A site that mixes aromatic rings, small polar groups and exposed loop backbone sets a binder two tasks at once: cover the greasy parts, and replace the hydrogen bonds that the polar parts lose when water leaves. The target here is a DUF779 domain-containing protein from Ideonella, possibly just one domain of it, and the binder is a 114-residue nanobody. All structures and outcomes below are computed, with no affinity measurements behind them.

Target sequence: MTDVPRVVATEAARALLARLRAKHGEILIYQSHGCCDGSTPMAFKPTELNLGKDDLRYGEIDGTPLWMGRTQVDYTIGTQLILDVGQGSLGTFSLEDGEGQHFKTTSRAWTDQEFAWLRANPLE

Starting nanobody: QVQLVETGGGLVQPGGSLRLSCTASGFISSNDVMTWYRQAPGKQRELVAVILGAGSVTNYTDSVRGRFTISRDNTKNMVYLQMNSLKPEDTAVYYCNVLGNESWGQGTQVTVSS

In silico complex, binder last:
């Protein structure tokens, strides 16, 4: 009945995104992978990126798009991606480095009803 | 933890070029964040370049932007740093790594001197 979002965010993550938009204007999130413990979402200005055919717009949070490499979609699509915030910078040139914070993700398994909806409404 | 091996350093004159290579001993996903750092004597290790995704996103510290290019070859488990228009202030030991990895290689020395 209600659309099933592939990516959502905690209030802390939404607040950090709002601060970044206020400081930097238009931004996006690029979902990357770190060694050993999983994903490393990072915020950039669109002018800092060379997105192409191998990148996919996976979703959005409050108008901020989240992108990932097309090959990463298979590892991510089985769960709902939940954007959250950790304290401390990861030192990665991302915009949130300047805030002394970093993004992180957690995940939630789909219900059967959600999965049925997602199968009927695939990414492009 | 992944073990990294850096190669390609050497002595070069100002304005010269070098290409550094980084080989990982373990599995590296095409989606892992790969980095290059450098450390000059008596200074802290500093981030130089980063490559994200399958190579679609790169970024650099300001002092090397336009002169250095990071790239990767996921079929060979290799990461490269092409360094052009080298300056004496680029002199350092260069290290590659994967974000989140706590092990460091020996690094490779780059010396830019006339």
């Amino acid at each position: 009945m209600t659309d099933v979002p592939r990516v959502v965010a905690t209030e802390a993550a939404r607040a950090l995104l709002a601060r970044l938009r206020a400081k930097h204007g238009e931004i996006l999130i690029y979902q990357s992978h770190g060694c050993c413990d999983g994903s490393t979402p990072m915020a950039f200005k669109p002018t800092e990126l060379n997105l192409g055919k191998d990148d996919l717009r996976y979703g959005e949070i409050d108008g901020t798009p989240l992108w990932m490499g097309r090959t990463q979609v298979d590892y991510t699509i089985g769960t709902q991606l939940i954007l959250d915030v950790g304290q401390g910078s990861l030192g990665t040139f991302s915009l949130e480095d300047g805030e002394g914070q970093h993004f992180k993700t957690t995940s939630r398994a789909w219900t059967d009803q959600e999965f049925a909806w997602l199968r009927a409404n695939p990414l492009e | 933890q992944v073990q990294l091996v850096e190669t390609g350093g050497g002595l070069v004159q100002p304005g010269g070029s070098l290409r550094l290579s980084c080989t990982a001993s373990g599995f590296i996903s095409s989606n892992d964040v790969m980095t290059w750092y450098r450390q000059a004597p008596g200074k802290q290790r500093e981030l130089v370049a980063v490559i994200l995704g399958a190579g679609s996103v790169t970024n650099y510290t300001d002092s090397v932007r336009g002169r250095f290019t990071i790239s990767r070859d996921n079929t060979k488990n290799m990461v490269y740093l092409q360094m052009n228009s080298l300056k004496p202030e680029d002199t350092a030991v260069y290290y590659c790594n994967v974000l989140g990895n706590e092990s460091w290689g020996q690094g490779t020395q780059v010396t830019v001197s006339s």

Numbering runs sequentially along each chain rather than by an antibody scheme, and residues belong to the binder unless called the target's. Each step edits the parent sequence, the best design so far. The starting nanobody has no reliable predicted pose.

Is the binder predicted to bind better or worse after N31R? Worse. Neither asparagine nor arginine at this CDR1 position yields a dependable complex, so contacts cannot explain the drop. The parent sequence stays.

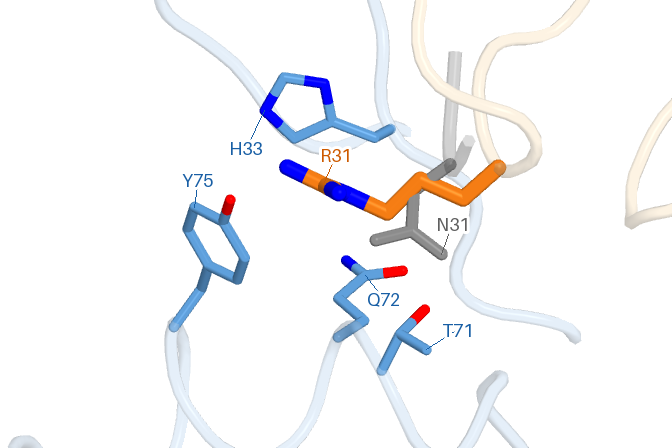
N31R beside target H33, T71, Q72 and Y75, with the old side chain gray, the new one orange and target residues blue, as in every close-up. Throughout, dashed lines are the polar contacts of just the one model drawn; a bond that most other predictions lack is treated as absent in the text.

A quick check on N31A/S56L: predicted gain, loss or wash? Loss. The edits remove polar groups from CDR1 and CDR2, but the pose remains uncertain and neither can be singled out. Both are dropped.

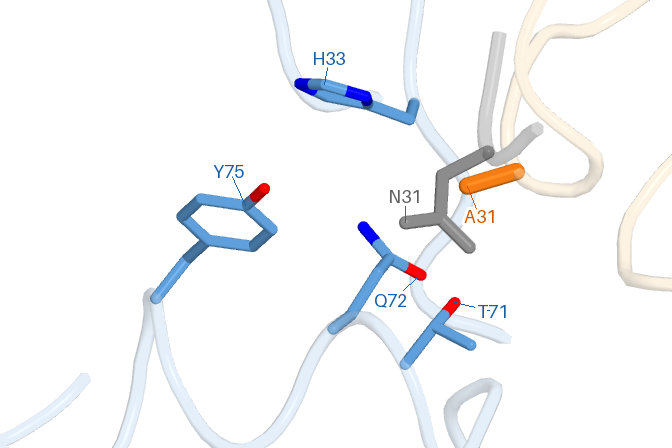
N31A with target H33, T71, Q72 and Y75.

Were the binder to carry G100Y, how would it be expected to fare? Likely better than the parent sequence. A defined pose emerges, with the CDR3 tyrosine resting against target G34, T40 and L90. Glycine has no side chain to offer these loops, so the added surface, and perhaps a stiffer backbone, may settle the binder. Y100 is carried forward.

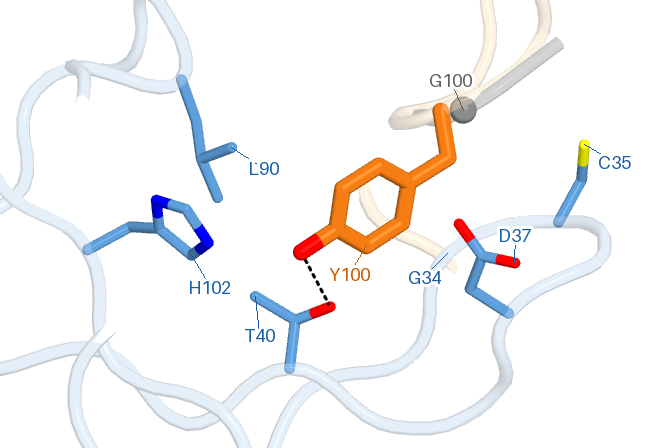
G100Y with target G34, C35, T40 and L90.

In which direction does V50A push predicted binding? Downward. V50 in CDR2 lies against target F93, and with alanine the pose becomes unreliable. Two fewer methyl groups probably leave the ring poorly covered. Valine stays.

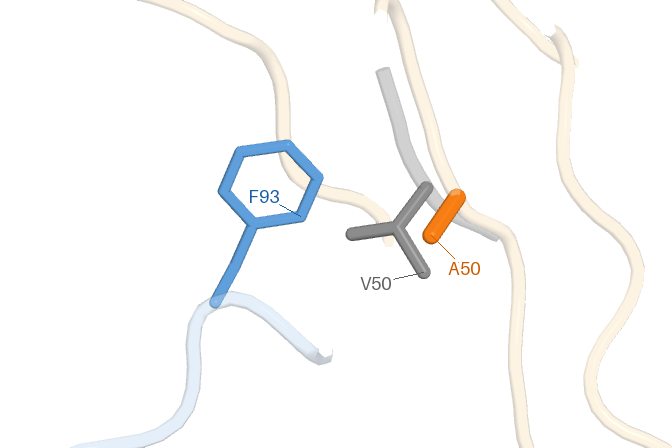
V50A with target F93.

Does modelled binding get better or worse with L99S? Far worse. L99 in CDR3 makes a backbone-to-backbone hydrogen bond with target C35 and packs against target T40, whereas serine gives no trustworthy pose. Serine can offer the same backbone groups, which suggests that leucine's nonpolar bulk matters. The edit is discarded.

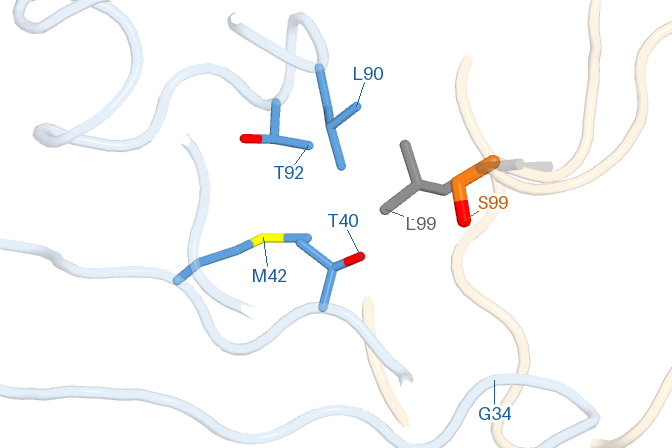
L99S with target G34, T40, M42, L90 and T92.

Is L99P a computed gain, a loss or a wash? A large loss. The pose that places leucine by target C35 and T40 again dissolves. Proline is nonpolar, but it lacks leucine's reach, has no backbone NH and constrains the loop, any of which could be responsible. Leucine remains.

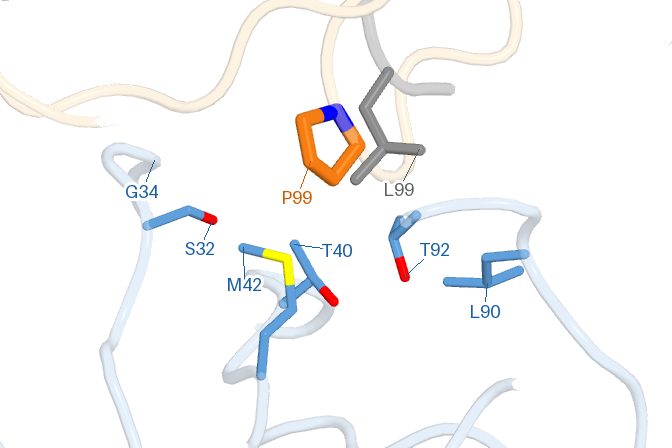
L99P with target G34, T40, M42, L90 and T92.

How would a binder with N59M be expected to compare with the parent sequence? Likely better. Asparagine at this CDR2 position touches only target F93, while methionine reaches target F44 as well. A flexible, nonpolar chain plausibly suits two aromatic rings better than a short amide does. M59 is kept.

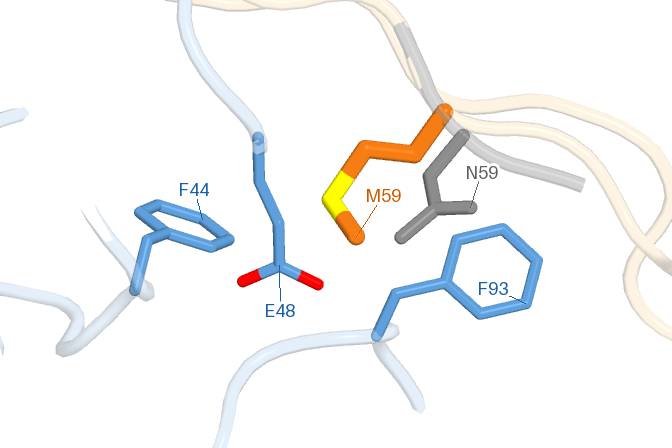
N59M with target F44, E48 and F93.

Which way does V33T/Y100T move predicted binding? Upward. In CDR1, T33 retains valine's packing on target M42 and its backbone pairing with target H33, and adds hydrogen bonds to target S32 and the H33 backbone. In CDR3, T100 gives up tyrosine's contacts with target G34 and T40, still touches target L90, and bonds to the backbone of target C35. Small hydroxyl side chains seem to suit this loop, though the credit cannot be divided. Both edits join the parent sequence.

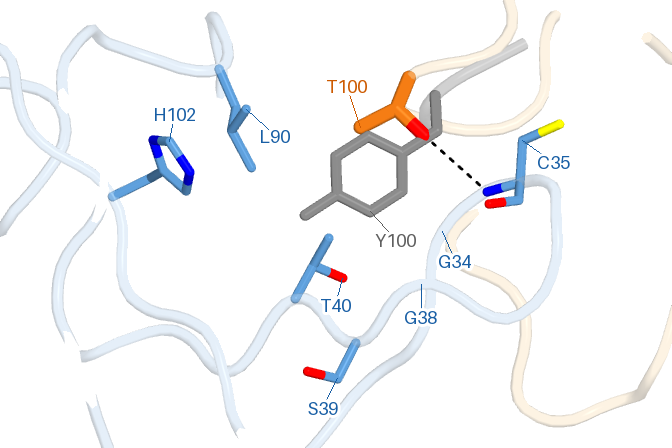
Y100T with target G34, C35, T40 and L90.

Should S30G/G53Y make modelled binding better or worse? Far worse. S30 in CDR1 only grazes target T71, and glycine there has no lasting contact. G53 in CDR2 brushes target Y30 and S32, whereas tyrosine packs against target G69 and hydrogen-bonds to target T71. These new contacts do not explain the decline. Changed loop shapes might, but neither edit is tested alone, and both are dropped.

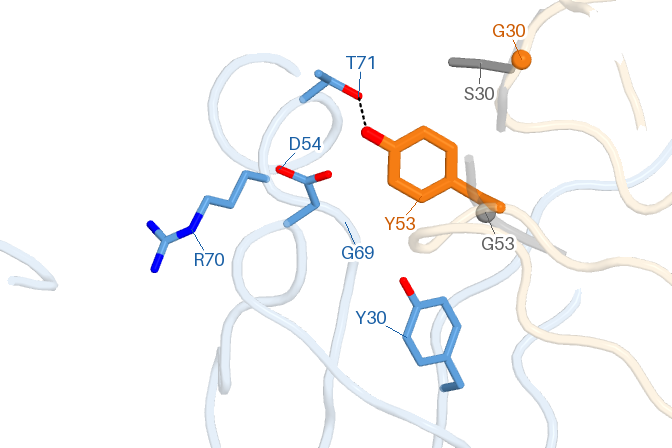
G53Y and S30G with target Y30, G69, R70 and T71.

What is the prediction for N31D: gain, loss or wash? A large gain. Asparagine packs against target H33 and Q72 and hydrogen-bonds to the latter. Aspartate keeps the Q72 packing and the backbone pairing with target H33, but bonds instead to target T71 and Y75 and adds a backbone hydrogen bond with target S32. A carboxylate is a good acceptor for two hydroxyls, which probably explains the benefit. Elsewhere, S56 replaces V57 against target Y30, and V98 meets target G34. D31 is adopted.

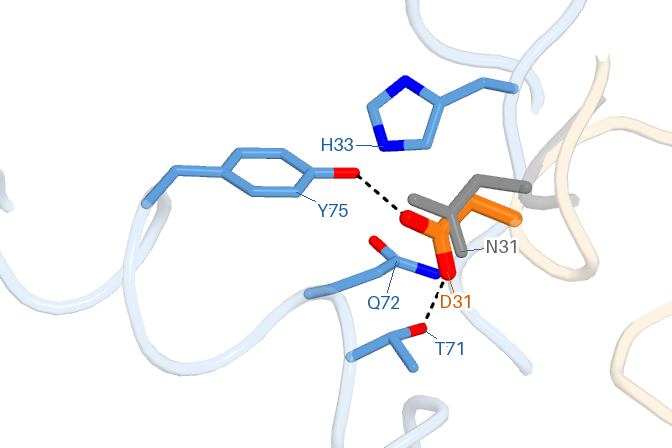
N31D with target H33, T71, Q72 and Y75.

Were the binder to carry D31A, how would it fare in the prediction? Likely worse than the parent sequence. Alanine preserves the backbone pairing with target H33 and packs on target H33 and Q72, but the bonds to target S32, T71 and Y75 disappear. Merely occupying the spot appears insufficient, so aspartate stays.

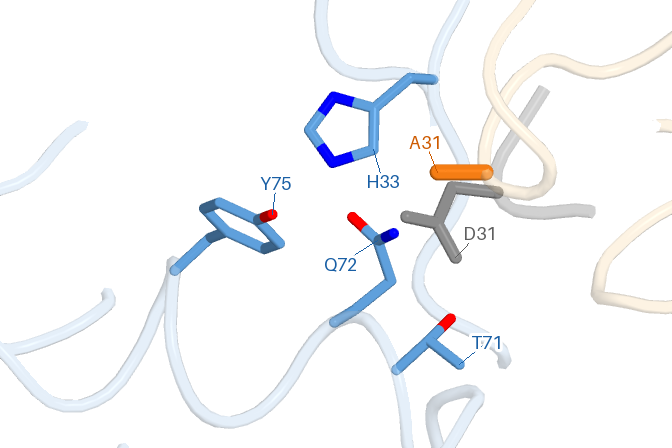
D31A with target H33, T71, Q72 and Y75.

Where does D31F/M59N send computed binding? Sharply downward. Phenylalanine lies against target H33, Q72 and Y75 but cannot replace aspartate's hydrogen bonds to the hydroxyls. Asparagine keeps target F93 while losing methionine's contacts with target F44 and E48. Each edit undoes an earlier gain, so both may contribute, and neither is kept.

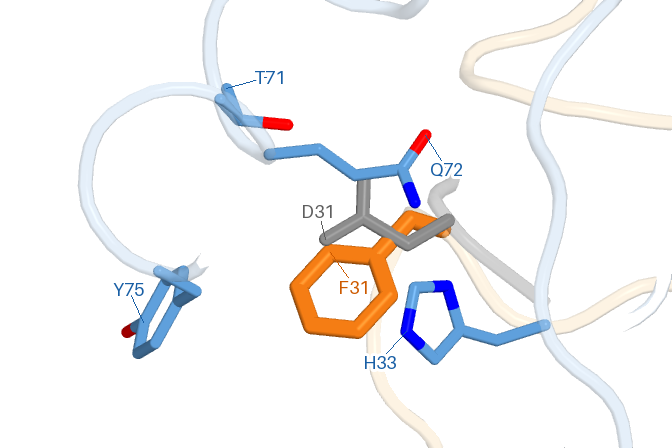
D31F with target H33, T71, Q72 and Y75.

Is binding expected to be better or worse after T33M/M59H? Far worse. No dependable pose survives. Methionine lacks the hydroxyl that T33 offers target S32, T40 and H33, and may crowd that space. Histidine is stiffer and more polar than the M59 that spans target F44, E48 and F93. Either could be the cause, and the parent sequence stands.

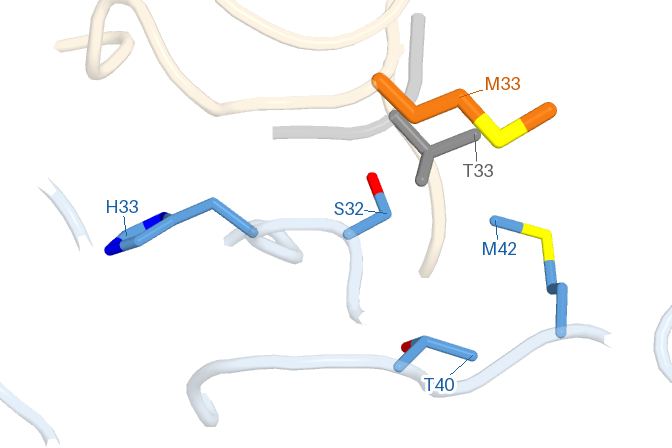
T33M with target S32, H33, T40 and M42.

Does V50N come out as a predicted gain, loss or wash? A large loss. Asparagine still touches target F93, but an amide is probably a poorer partner for the ring than valine. The interface also shifts: despite some new packing elsewhere, T33 loses a bond to the target H33 backbone, S56 loses one to target Y30, and L52 leaves target S32. Together with the alanine result, this suggests that position 50 needs both bulk and nonpolar character. V50 is retained.

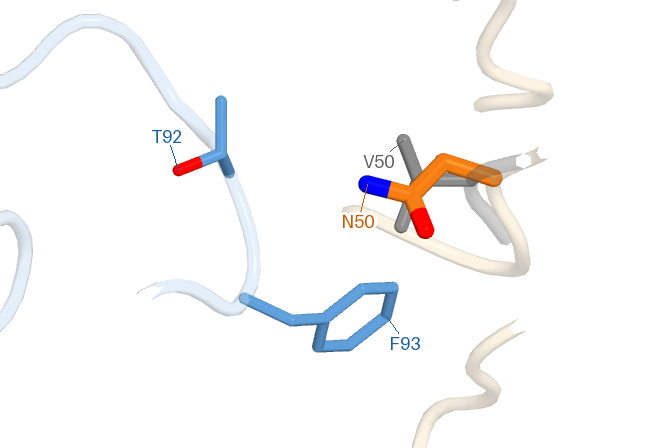
V50N with target T92 and F93.

How would the binder be expected to fare with D32R? Likely far worse than the parent sequence. D32 in CDR1 makes only glancing contact with target S32 and H33, yet arginine leaves no reliable pose. Such light contact does not account for the result, although the added bulk or reversed charge could disturb the neighbouring D31 and T33. Aspartate is kept.

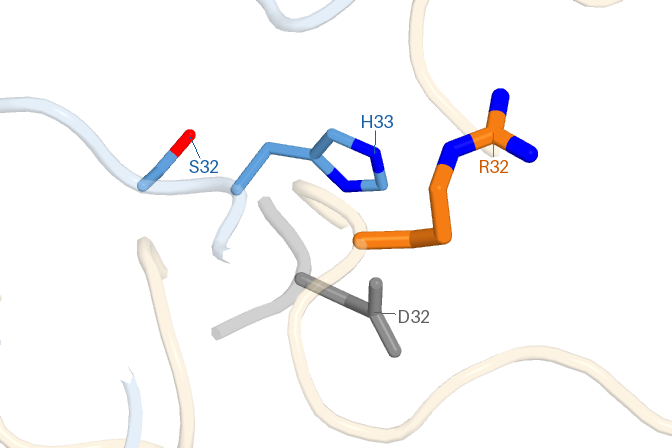
D32R with target S32 and H33.

In which direction does T33S push modelled binding? Steeply downward. Serine keeps hydrogen bonds to target S32 and H33 but loses the bond to target T40 and the packing on target M42. The backbone bond from D31 to target S32 also goes, as does the bond from S56 to target Y30. Threonine's methyl group probably both fills space and orients the hydroxyl. T33 stays.

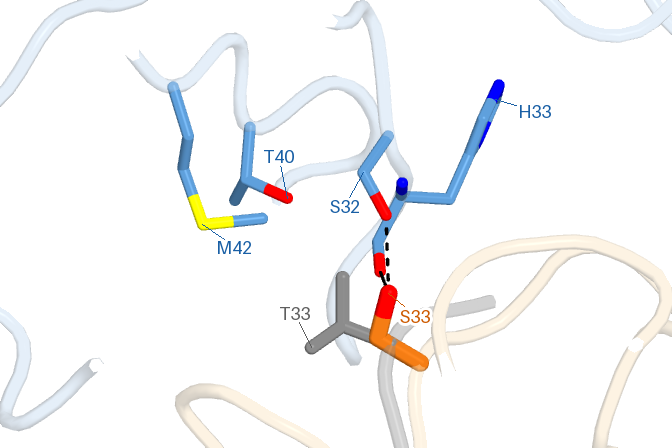
T33S with target S32, H33, T40 and M42.

With the present parent sequence, is predicted binding better or worse after L99P? Far worse. Leucine now packs against target T92 as well as T40 and still pairs its backbone with target C35, while proline again gives no credible pose. The gains elsewhere apparently cannot make up for it, and the edit is rejected.

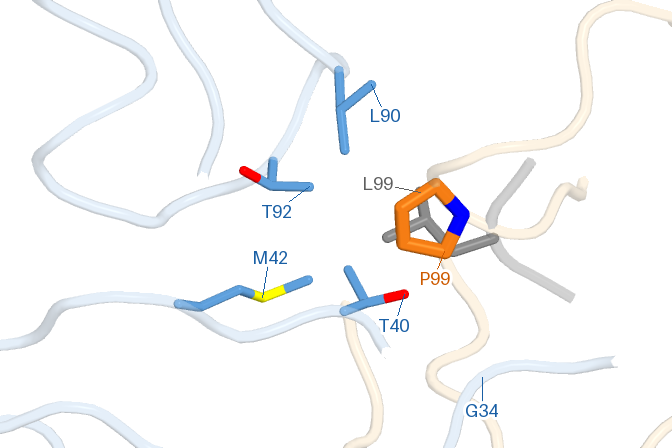
L99P with target G34, T40, M42, L90 and T92.

The best design overall carries N31D/V33T/N59M/G100T. It has a confidently modelled interface and is predicted to bind far better than the starting nanobody.

Final nanobody: QVQLVETGGGLVQPGGSLRLSCTASGFISSDDTMTWYRQAPGKQRELVAVILGAGSVTMYTDSVRGRFTISRDNTKNMVYLQMNSLKPEDTAVYYCNVLTNESWGQGTQVTVSS

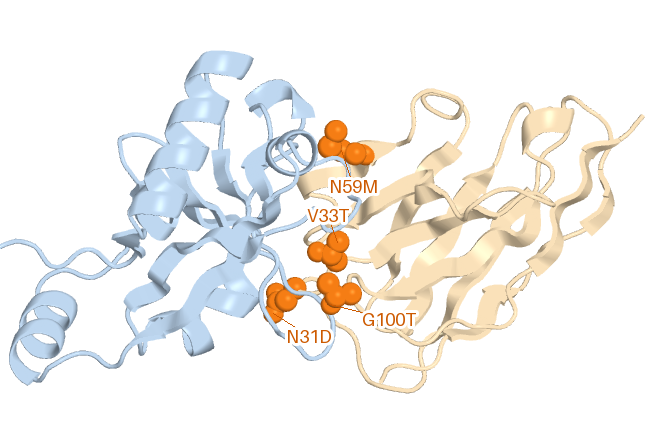
The whole final complex, with the target pale blue, the binder pale orange and the side chains that differ from the start shown as orange spheres.

The predictions favor a binder that follows the target's S32 to C35 loop with hydrogen bonds, including backbone pairing from positions 31, 33 and 99. Position 31 does best with aspartate, facing the hydroxyls of target T71 and Y75. Position 33 suits threonine, whose hydroxyl serves the loop while its methyl likely covers target M42. Position 99 calls for leucine against target T40 and T92, and threonine at 100 fits beside target C35 and L90, though its benefit is never isolated.

On the target's aromatic patch, the predictions favor nonpolar side chains: valine at 50 against target F93 and methionine at 59 across target F44 and F93. L47, L52 and V57 add packing in the model, and S56 bonds to target Y30, N50 and D55. They disfavor shrinking positions 33, 50 or 99, polar side chains at 50 or 99, proline at 99, arginine at 31 or 32, and giving up the carboxylate at 31.